The target is an AAA+ ATPase domain-containing protein, possibly represented here by a single domain.

Target sequence: MQLRKSERKQAKIKMALQGSSGSGKSLSSLLLAKGLTNDNLTKVAVIDTENGSADLYAHLGNYNVLPLQPPYTPEKFIQAISVCEEAGMEVIILDSISQVWDELIDYHSKLPGNSFTNWNKVTPRQKAFIDKILQCNAHVIATMRTKQDYVLQQKDGKYVPEKVGLKAVQRDDVSYEFTIVFDIDIKHFAIASKDRTNLFSGKPEFMINTSTGKRILEWCTSPTKEEDVKQRIEECLSVSQLMELYKEYPSFQLPLKALYQAKKEQLEQLVKPENFSQNGNSISSRT

The starting design is a three-helix minibinder of 63 residues: MTEEELKYLVFFLSFALRDLMRDGGSEREIGQTADDLEEAIRELERVRKENGGSTSEEAFRRL

This is the structural model for those sequences.
Amino acid sequence: MQLRKSERKQAKIKMALQGSSGSGKSLSSLLLAKGLTNDNLTKVAVIDTENGSADLYAHLGNYNVLPLQPPYTPEKFIQAISVCEEAGMEVIILDSISQVWDELIDYHSKLPGNSFTNWNKVTPRQKAFIDKILQCNAHVIATMRTKQDYVLQQKDGKYVPEKVGLKAVQRDDVSYEFTIVFDIDIKHFAIASKDRTNLFSGKPEFMINTSTGKRILEWCTSPTKEEDVKQRIEECLSVSQLMELYKEYPSFQLPLKALYQAKKEQLEQLVKPENFSQNGNSISSRT
Amino acid sequence: MTEEELKYLVFFLSFALRDLMRDGGSEREIGQTADDLEEAIRELERVRKENGGSTSEEAFRRL
Repeated sequence: MQLRKSERKQAKIKMALQGSSGSGKSLSSLLLAKGLTNDNLTKVAVIDTENGSADLYAHLGNYNVLPLQPPYTPEKFIQAISVCEEAGMEVIILDSISQVWDELIDYHSKLPGNSFTNWNKVTPRQKAFIDKILQCNAHVIATMRTKQDYVLQQKDGKYVPEKVGLKAVQRDDVSYEFTIVFDIDIKHFAIASKDRTNLFSGKPEFMINTSTGKRILEWCTSPTKEEDVKQRIEECLSVSQLMELYKEYPSFQLPLKALYQAKKEQLEQLVKPENFSQNGNSISSRT
Repeated sequence: MTEEELKYLVFFLSFALRDLMRDGGSEREIGQTADDLEEAIRELERVRKENGGSTSEEAFRRL
């Protein structure tokens, strides 16, 4: 157990790489992790279900590997993440979380009873896994296989998914939990399909490298946005100003909820008739 | 199901459907999975409409 300074407010990035086999997800994850650790791969752990050759990546540095064996349950990944946290890893690479999803789908397929209602036995386990990723005190890079972007057409009456707009819904739901999602094609070019940092949004495709990870680390280690919002909350002079600030930064509504609540109460008390006593205590002295 | 649970379900059903199509699942399996996905999407839209009356402004007022 090590005591840390109050800089515990530093953001940890939770990000995903999507791509087909051979797109370079594992290498890209290690390059990002090298950047995220300031070139110190001894602080990087790979939770490995994809068995990459250590010789292919050994030139990058000495990183740690925690190999998993089937079945690839969410519970095994949760435990593996905890092991990496306790070992002091700064970046944890989950290669690949698609294996957890395959395991959960297989679990569901074996359940007796109604197909739709049986998903209630699956979603809590996935939630626990995602919660572990989001709550862990390290950067996380998850790899997953890509979905083909095609409209499924009914050929000989064999397909039905076209009618539900499946592609668009899948992309929105897949990216919900991660701050950054990179889609990597077979030529190894990446594009951000989701990016809450605005570092990569709207930019042309690029090759992921160590400098990509350093840019993300710089974003993570700059507490300026959250500290600026905290300061602006304190500087608000009216409930109306506070509400506009709340709306301006949706991502800080939940993390700063207590500060917003306290400031709102303070400002509401300033406008009460009791606080504007004209001649003593008919509105009352207040502390 | 909550909105968050339904989002996870839509994701899983989308993934399962892709795997069945890739790995040669039967028409029955594909049809059942697509039906579950459609039901999950409809339920998600319904729950979002029930919750979508909440905006940042409304959430702020409830603080």

The site is largely helical. The binder's first helix lies against target Trp101, Trp119 and Arg145, its second passes target Phe116, and its C-terminal end reaches a separate patch around target Met243 and Tyr246. All structures and effects described here come from computation, and none rests on a binding measurement. Each variant carries substitutions in the parent sequence, meaning the best binder so far, and is compared with it.

## Positions 13 and 38

Changing leucine 13 to phenylalanine and glutamate 38 to threonine is predicted to be damaging. In the parent, Leu13 rests against target Trp119, while Glu38 has no stable partner. The variant cannot be placed reliably on the target, so its contacts cannot show which substitution is responsible.

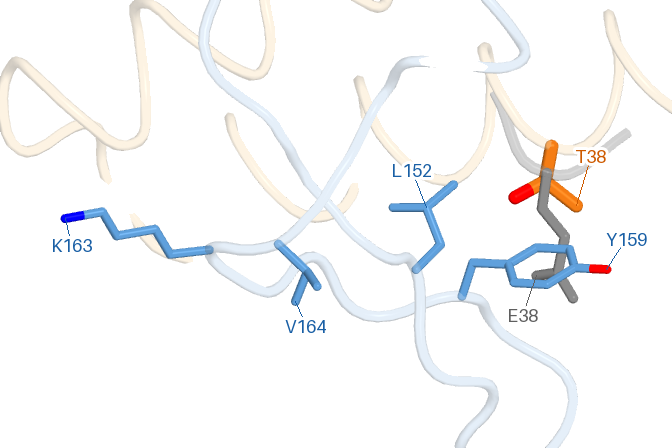
Glutamate 38 to threonine near target Leu152, Tyr159 and Val164, with the old side chain gray, the new one orange and target residues blue. Only one of the repeated predictions is pictured each time, with dashes for its possible hydrogen bonds; some don't hold up in repeat predictions, and the text doesn't count them.

## Positions 15 and 56

Phenylalanine 15 to methionine, with serine 56 to proline, is predicted to be tolerated, with no net gain. Phe15 contacts target Trp101, Arg145 and Lys147, whereas methionine keeps only Arg145. Proline lacks serine's hydroxyl, gives up its hydrogen bond to target Gln253 and merely grazes Tyr246 and Lys247. These losses cost surprisingly little, but the parent is retained.

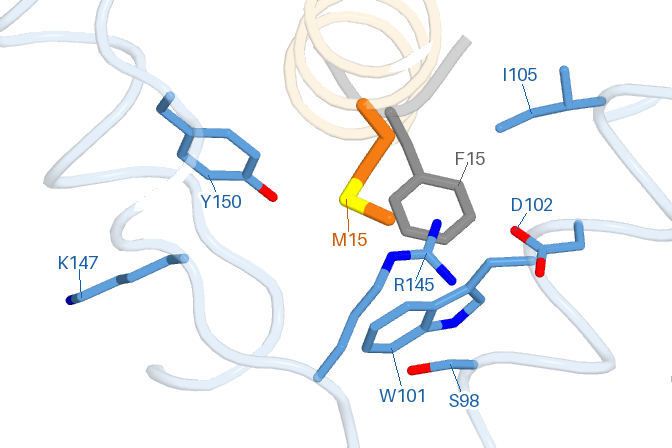
Phenylalanine 15 to methionine beside target Trp101, Arg145 and Lys147.

## Positions 13 and 18

A neutral result is predicted for leucine 13 to methionine with arginine 18 to phenylalanine. Met13 keeps the contact with target Trp119 and adds Phe116. Phe18 stays against target Lys147 and exchanges Gln148 for Tyr150, but cannot make arginine's hydrogen bond to the Thr146 backbone. Gains and losses may offset each other, and neither substitution is kept.

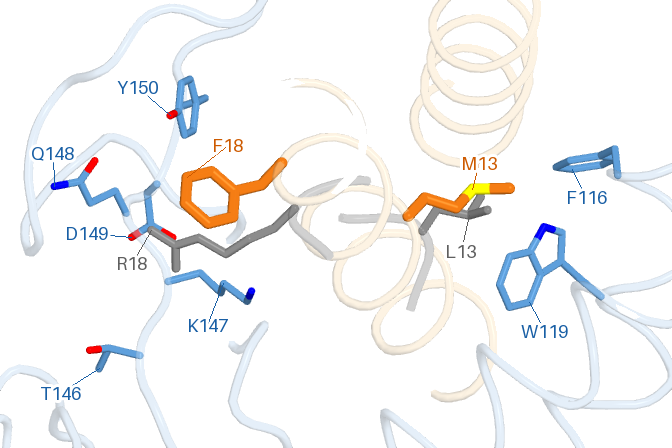
Leucine 13 to methionine and arginine 18 to phenylalanine, with target Phe116, Trp119, Lys147 and Tyr150.

## Position 37

Leucine 37 to tyrosine is predicted to be tolerated without benefit. Neither side chain engages the target consistently. Elsewhere, binder Glu38 gains a hydrogen bond to target Tyr159, while binder Arg18 loses its bond to the Thr146 backbone. The parent stands.

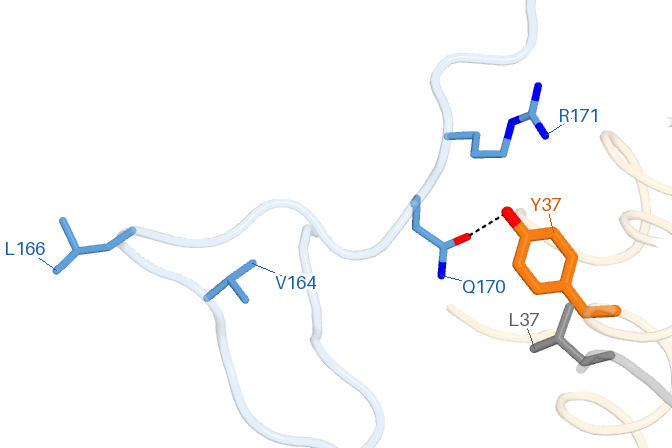
Leucine 37 to tyrosine near target Val164, Leu166 and Gln170.

## Positions 36 and 37

The combination of aspartate 36 to leucine and leucine 37 to lysine is predicted to be damaging, and yields no dependable binding mode. Asp36 hydrogen-bonds to target Ser115 and touches Phe116. Leucine cannot supply that bond, and lysine puts a charge at a hydrophobic position. Either could contribute.

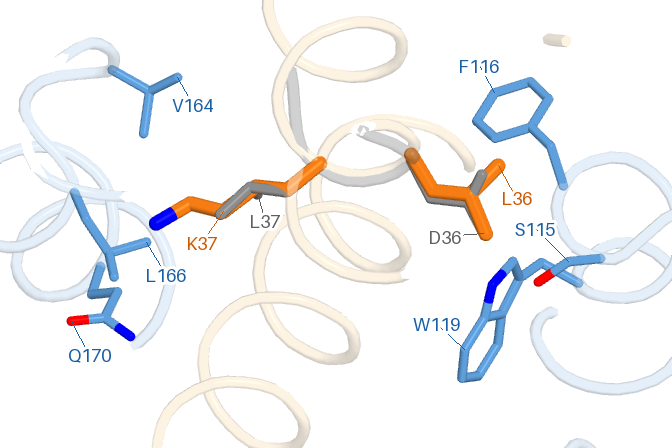
Aspartate 36 to leucine and leucine 37 to lysine, overlaid on the parent's pose near target Ser115, Phe116 and Val164.

## Position 57

Glutamate 57 to threonine is predicted to make no appreciable difference. Both residues lie against target Met243, suggesting that this contact needs neither a negative charge nor a long side chain. Glutamate is retained.

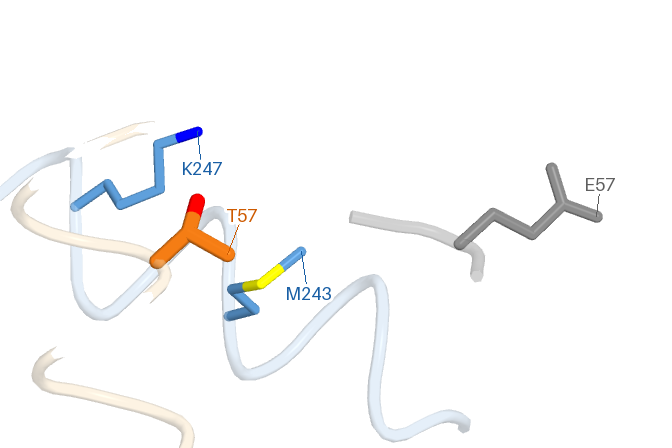
Glutamate 57 to threonine beside target Met243 and Lys247, with the old binder overlaid on the new pose.

## Positions 12 and 39

Together, phenylalanine 12 to methionine and glutamate 39 to arginine are predicted to be advantageous. Met12 preserves contacts with target Trp101, Leu104 and Gln126, loses Val122, and reaches Ile105 and Trp119. A flexible chain may fit this hydrophobic pocket better than a rigid ring. Arg39 lies against target Phe116 as glutamate did, and its positive charge could suit the aromatic face. The two contributions cannot be separated, and both substitutions enter the parent sequence.

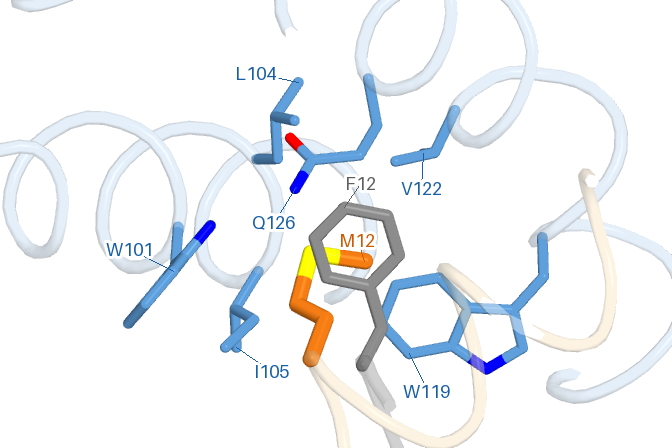
Phenylalanine 12 to methionine among target Trp101, Leu104, Ile105 and Trp119.

## Positions 4 and 38

Glutamate 4 to aspartate, paired with glutamate 38 to glutamine, is predicted to be tolerated but brings no improvement. The shorter Asp4 still touches target Lys127, yet loses the salt bridge to it and sits near the like-charged Glu177. Position 38 remains without a steady partner. Neither substitution is carried forward.

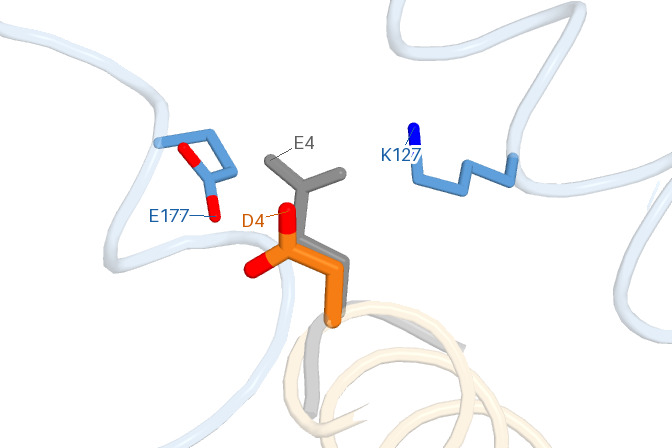
Glutamate 4 to aspartate near target Lys127 and Glu177, with the old binder overlaid on the new pose.

## Position 19

Reversing a charge, aspartate 19 to arginine, is predicted to be advantageous. Asp19 forms a salt bridge with target Arg145 but lies close to the acidic Asp102. Arginine instead forms salt bridges with target Asp102 and Asp106, hydrogen-bonds to the Asp102 backbone and rests against Ile105. Turning repulsion into attraction probably explains the gain, although the binder's pose also shifts. This variant becomes the parent.

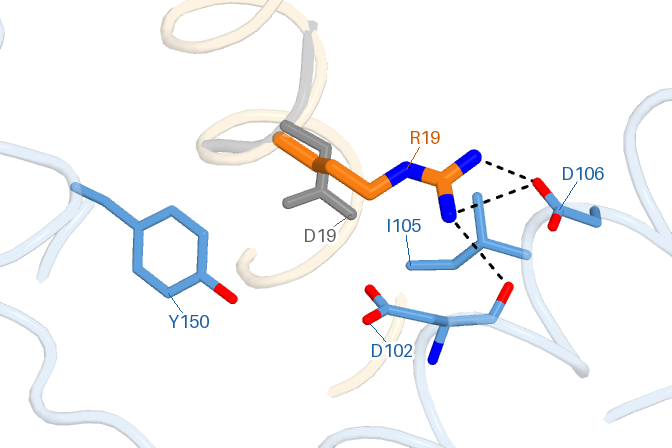
Aspartate 19 to arginine beside target Asp102, Ile105 and Asp106, with the old binder overlaid on the new pose.

## Positions 8 and 16

Tyrosine 8 to arginine with alanine 16 to isoleucine is predicted to be severely damaging, leaving no credible placement on the target. In the parent, Tyr8 spreads across target Thr123, Gln126, Lys127 and Ile130, and Ala16 sits against Ile105. Arginine would bring a positive charge near Lys127, and isoleucine may be too bulky for alanine's space. Neither explanation is tested separately.

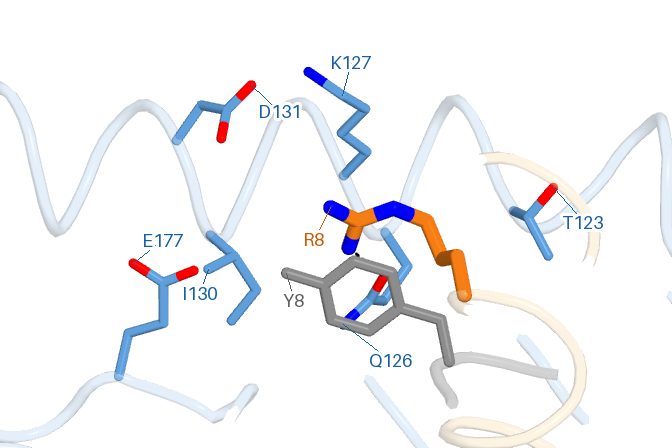
Tyrosine 8 to arginine near target Thr123, Gln126, Lys127 and Ile130.

## Positions 22 and 37

Little net effect is predicted for arginine 22 to glycine with leucine 37 to tyrosine. Glycine removes a like charge near target Arg145, but also most of the contact with Tyr150. Tyr37 only brushes target Val169, much as leucine brushes Val164 and Ala168. The parent is unchanged.

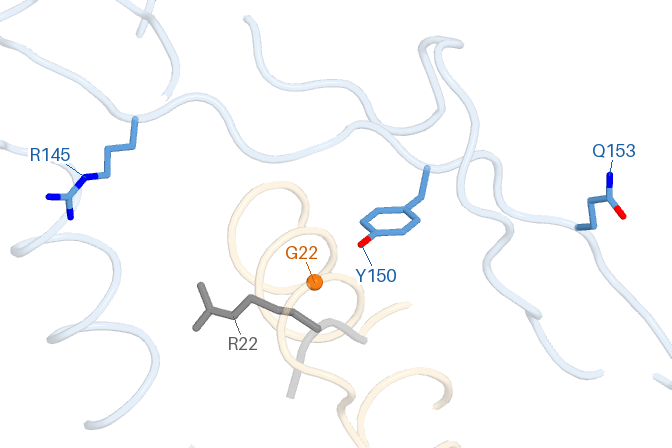
Arginine 22 to glycine near target Arg145 and Tyr150.

## Position 11

Phenylalanine 11 to glutamine is predicted to be tolerated, with no overall advantage. Phe11 contacts target Trp101, Asp172 and Val174. Glutamine loses Trp101, keeps Val174, touches Asp173, and hydrogen-bonds to Gln126, Glu177 and the Asp172 backbone. Polar bonding apparently compensates for the lost ring at this partly polar surface, but the substitution is not adopted here.

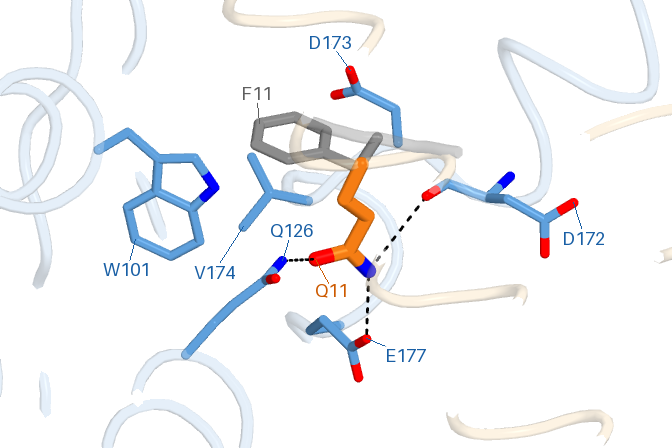
Phenylalanine 11 to glutamine among target Trp101, Gln126, Asp172 and Glu177.

## Positions 11 and 31

When phenylalanine 11 to glutamine accompanies glycine 31 to glutamine, the result is predicted to be advantageous. Gln11 again hydrogen-bonds to target Gln126 and the Asp172 backbone. Gln31 reaches target Lys158 and Tyr159, where glycine had no stable contact, and may also steady the second helix. Because Gln11 alone is neutral, the gain points to Gln31, alone or in cooperation with it. Both join the parent sequence.

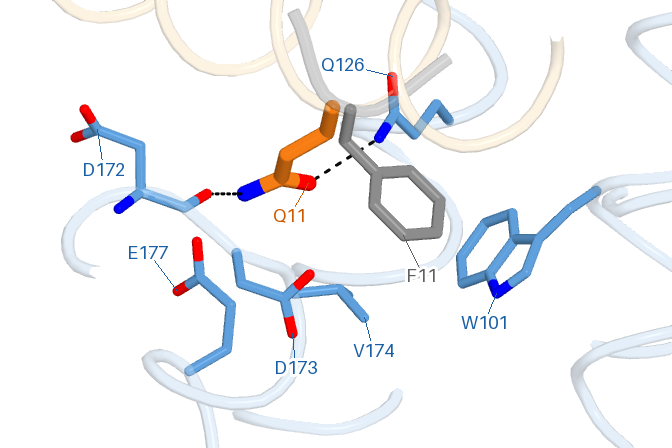
Phenylalanine 11 to glutamine near target Gln126, Asp172, Asp173 and Val174.

## Position 22

On its own, arginine 22 to glycine is predicted to be strongly damaging. The like charge near target Arg145 disappears, and glycine scarcely reaches Gln148. Elsewhere, binder Arg18 loses its salt bridge to target Asp173, and binder Phe15 and Ala16 lose contact with target Val174 and Trp119, respectively. The same substitution was tolerated alongside Tyr37 in an earlier parent, so its cost appears to depend on context, for reasons the contacts leave unclear.

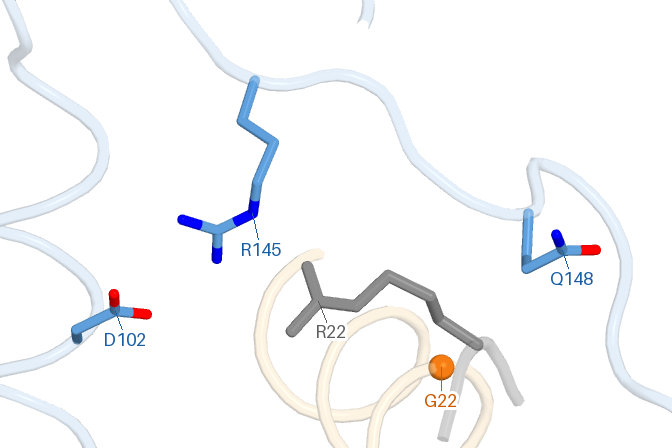
Arginine 22 to glycine near target Asp102, Arg145 and Gln148.

## Position 29

Glutamate 29 to arginine is predicted to be damaging, and the parent is kept. Neither residue has a steady contact with the target, so the interface offers no direct explanation. Altered charge balance within the binder is one possibility.

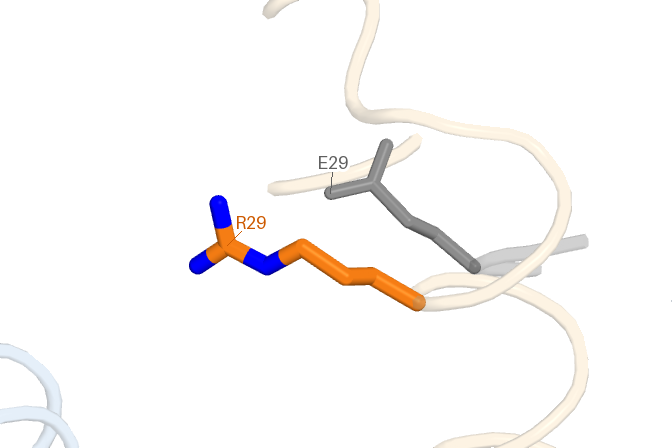
Glutamate 29 to arginine, with no target residue close enough to be drawn.

## The resulting design

The best design carries Gln11, Met12, Arg19, Gln31 and Arg39. It is predicted to be far better than the starting design, and its interface is modelled with confidence.

Final sequence: MTEEELKYLVQMLSFALRRLMRDGGSEREIQQTADDLERAIRELERVRKENGGSTSEEAFRRL

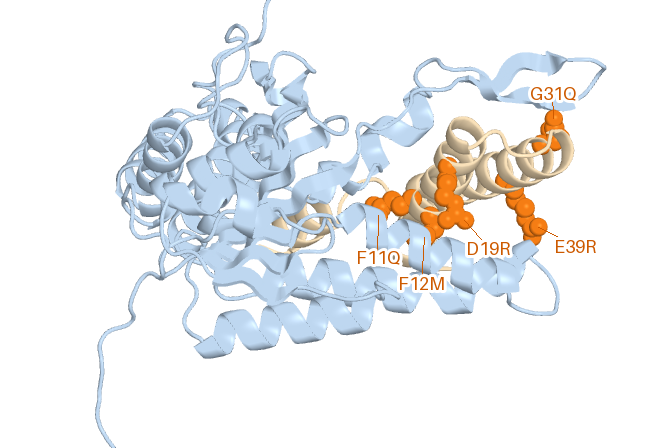
The final complex, with the target pale blue, the binder pale orange and side chains that differ from the start as orange spheres.

## What the predictions favor

The first helix carries much of the modelled interface. The predictions favor a hydrophobic face there, with binder Leu9, Met12, Leu13, Phe15 and a small Ala16 covering the surface around target Trp101, Ile105 and Trp119, and Tyr8 lying beside Gln126 and Lys127. The clearest single preference is for arginine at position 19, facing target Asp102 and Asp106. Position 11 accepts either an aromatic ring or a hydrogen-bonding amide.

On the second helix, the favored design places Gln31 against target Lys158 and Tyr159, and Asp36 and Arg39 against Phe116. At the C-terminus, binder Phe60 and Leu63 cover the patch around target Tyr246, although neither was varied.

The predictions argue against glycine at 22 in the final background and arginine at 29. They also disfavor the pairs Phe13 with Thr38, Leu36 with Lys37, and Arg8 with Ile16, without establishing which member of each is responsible.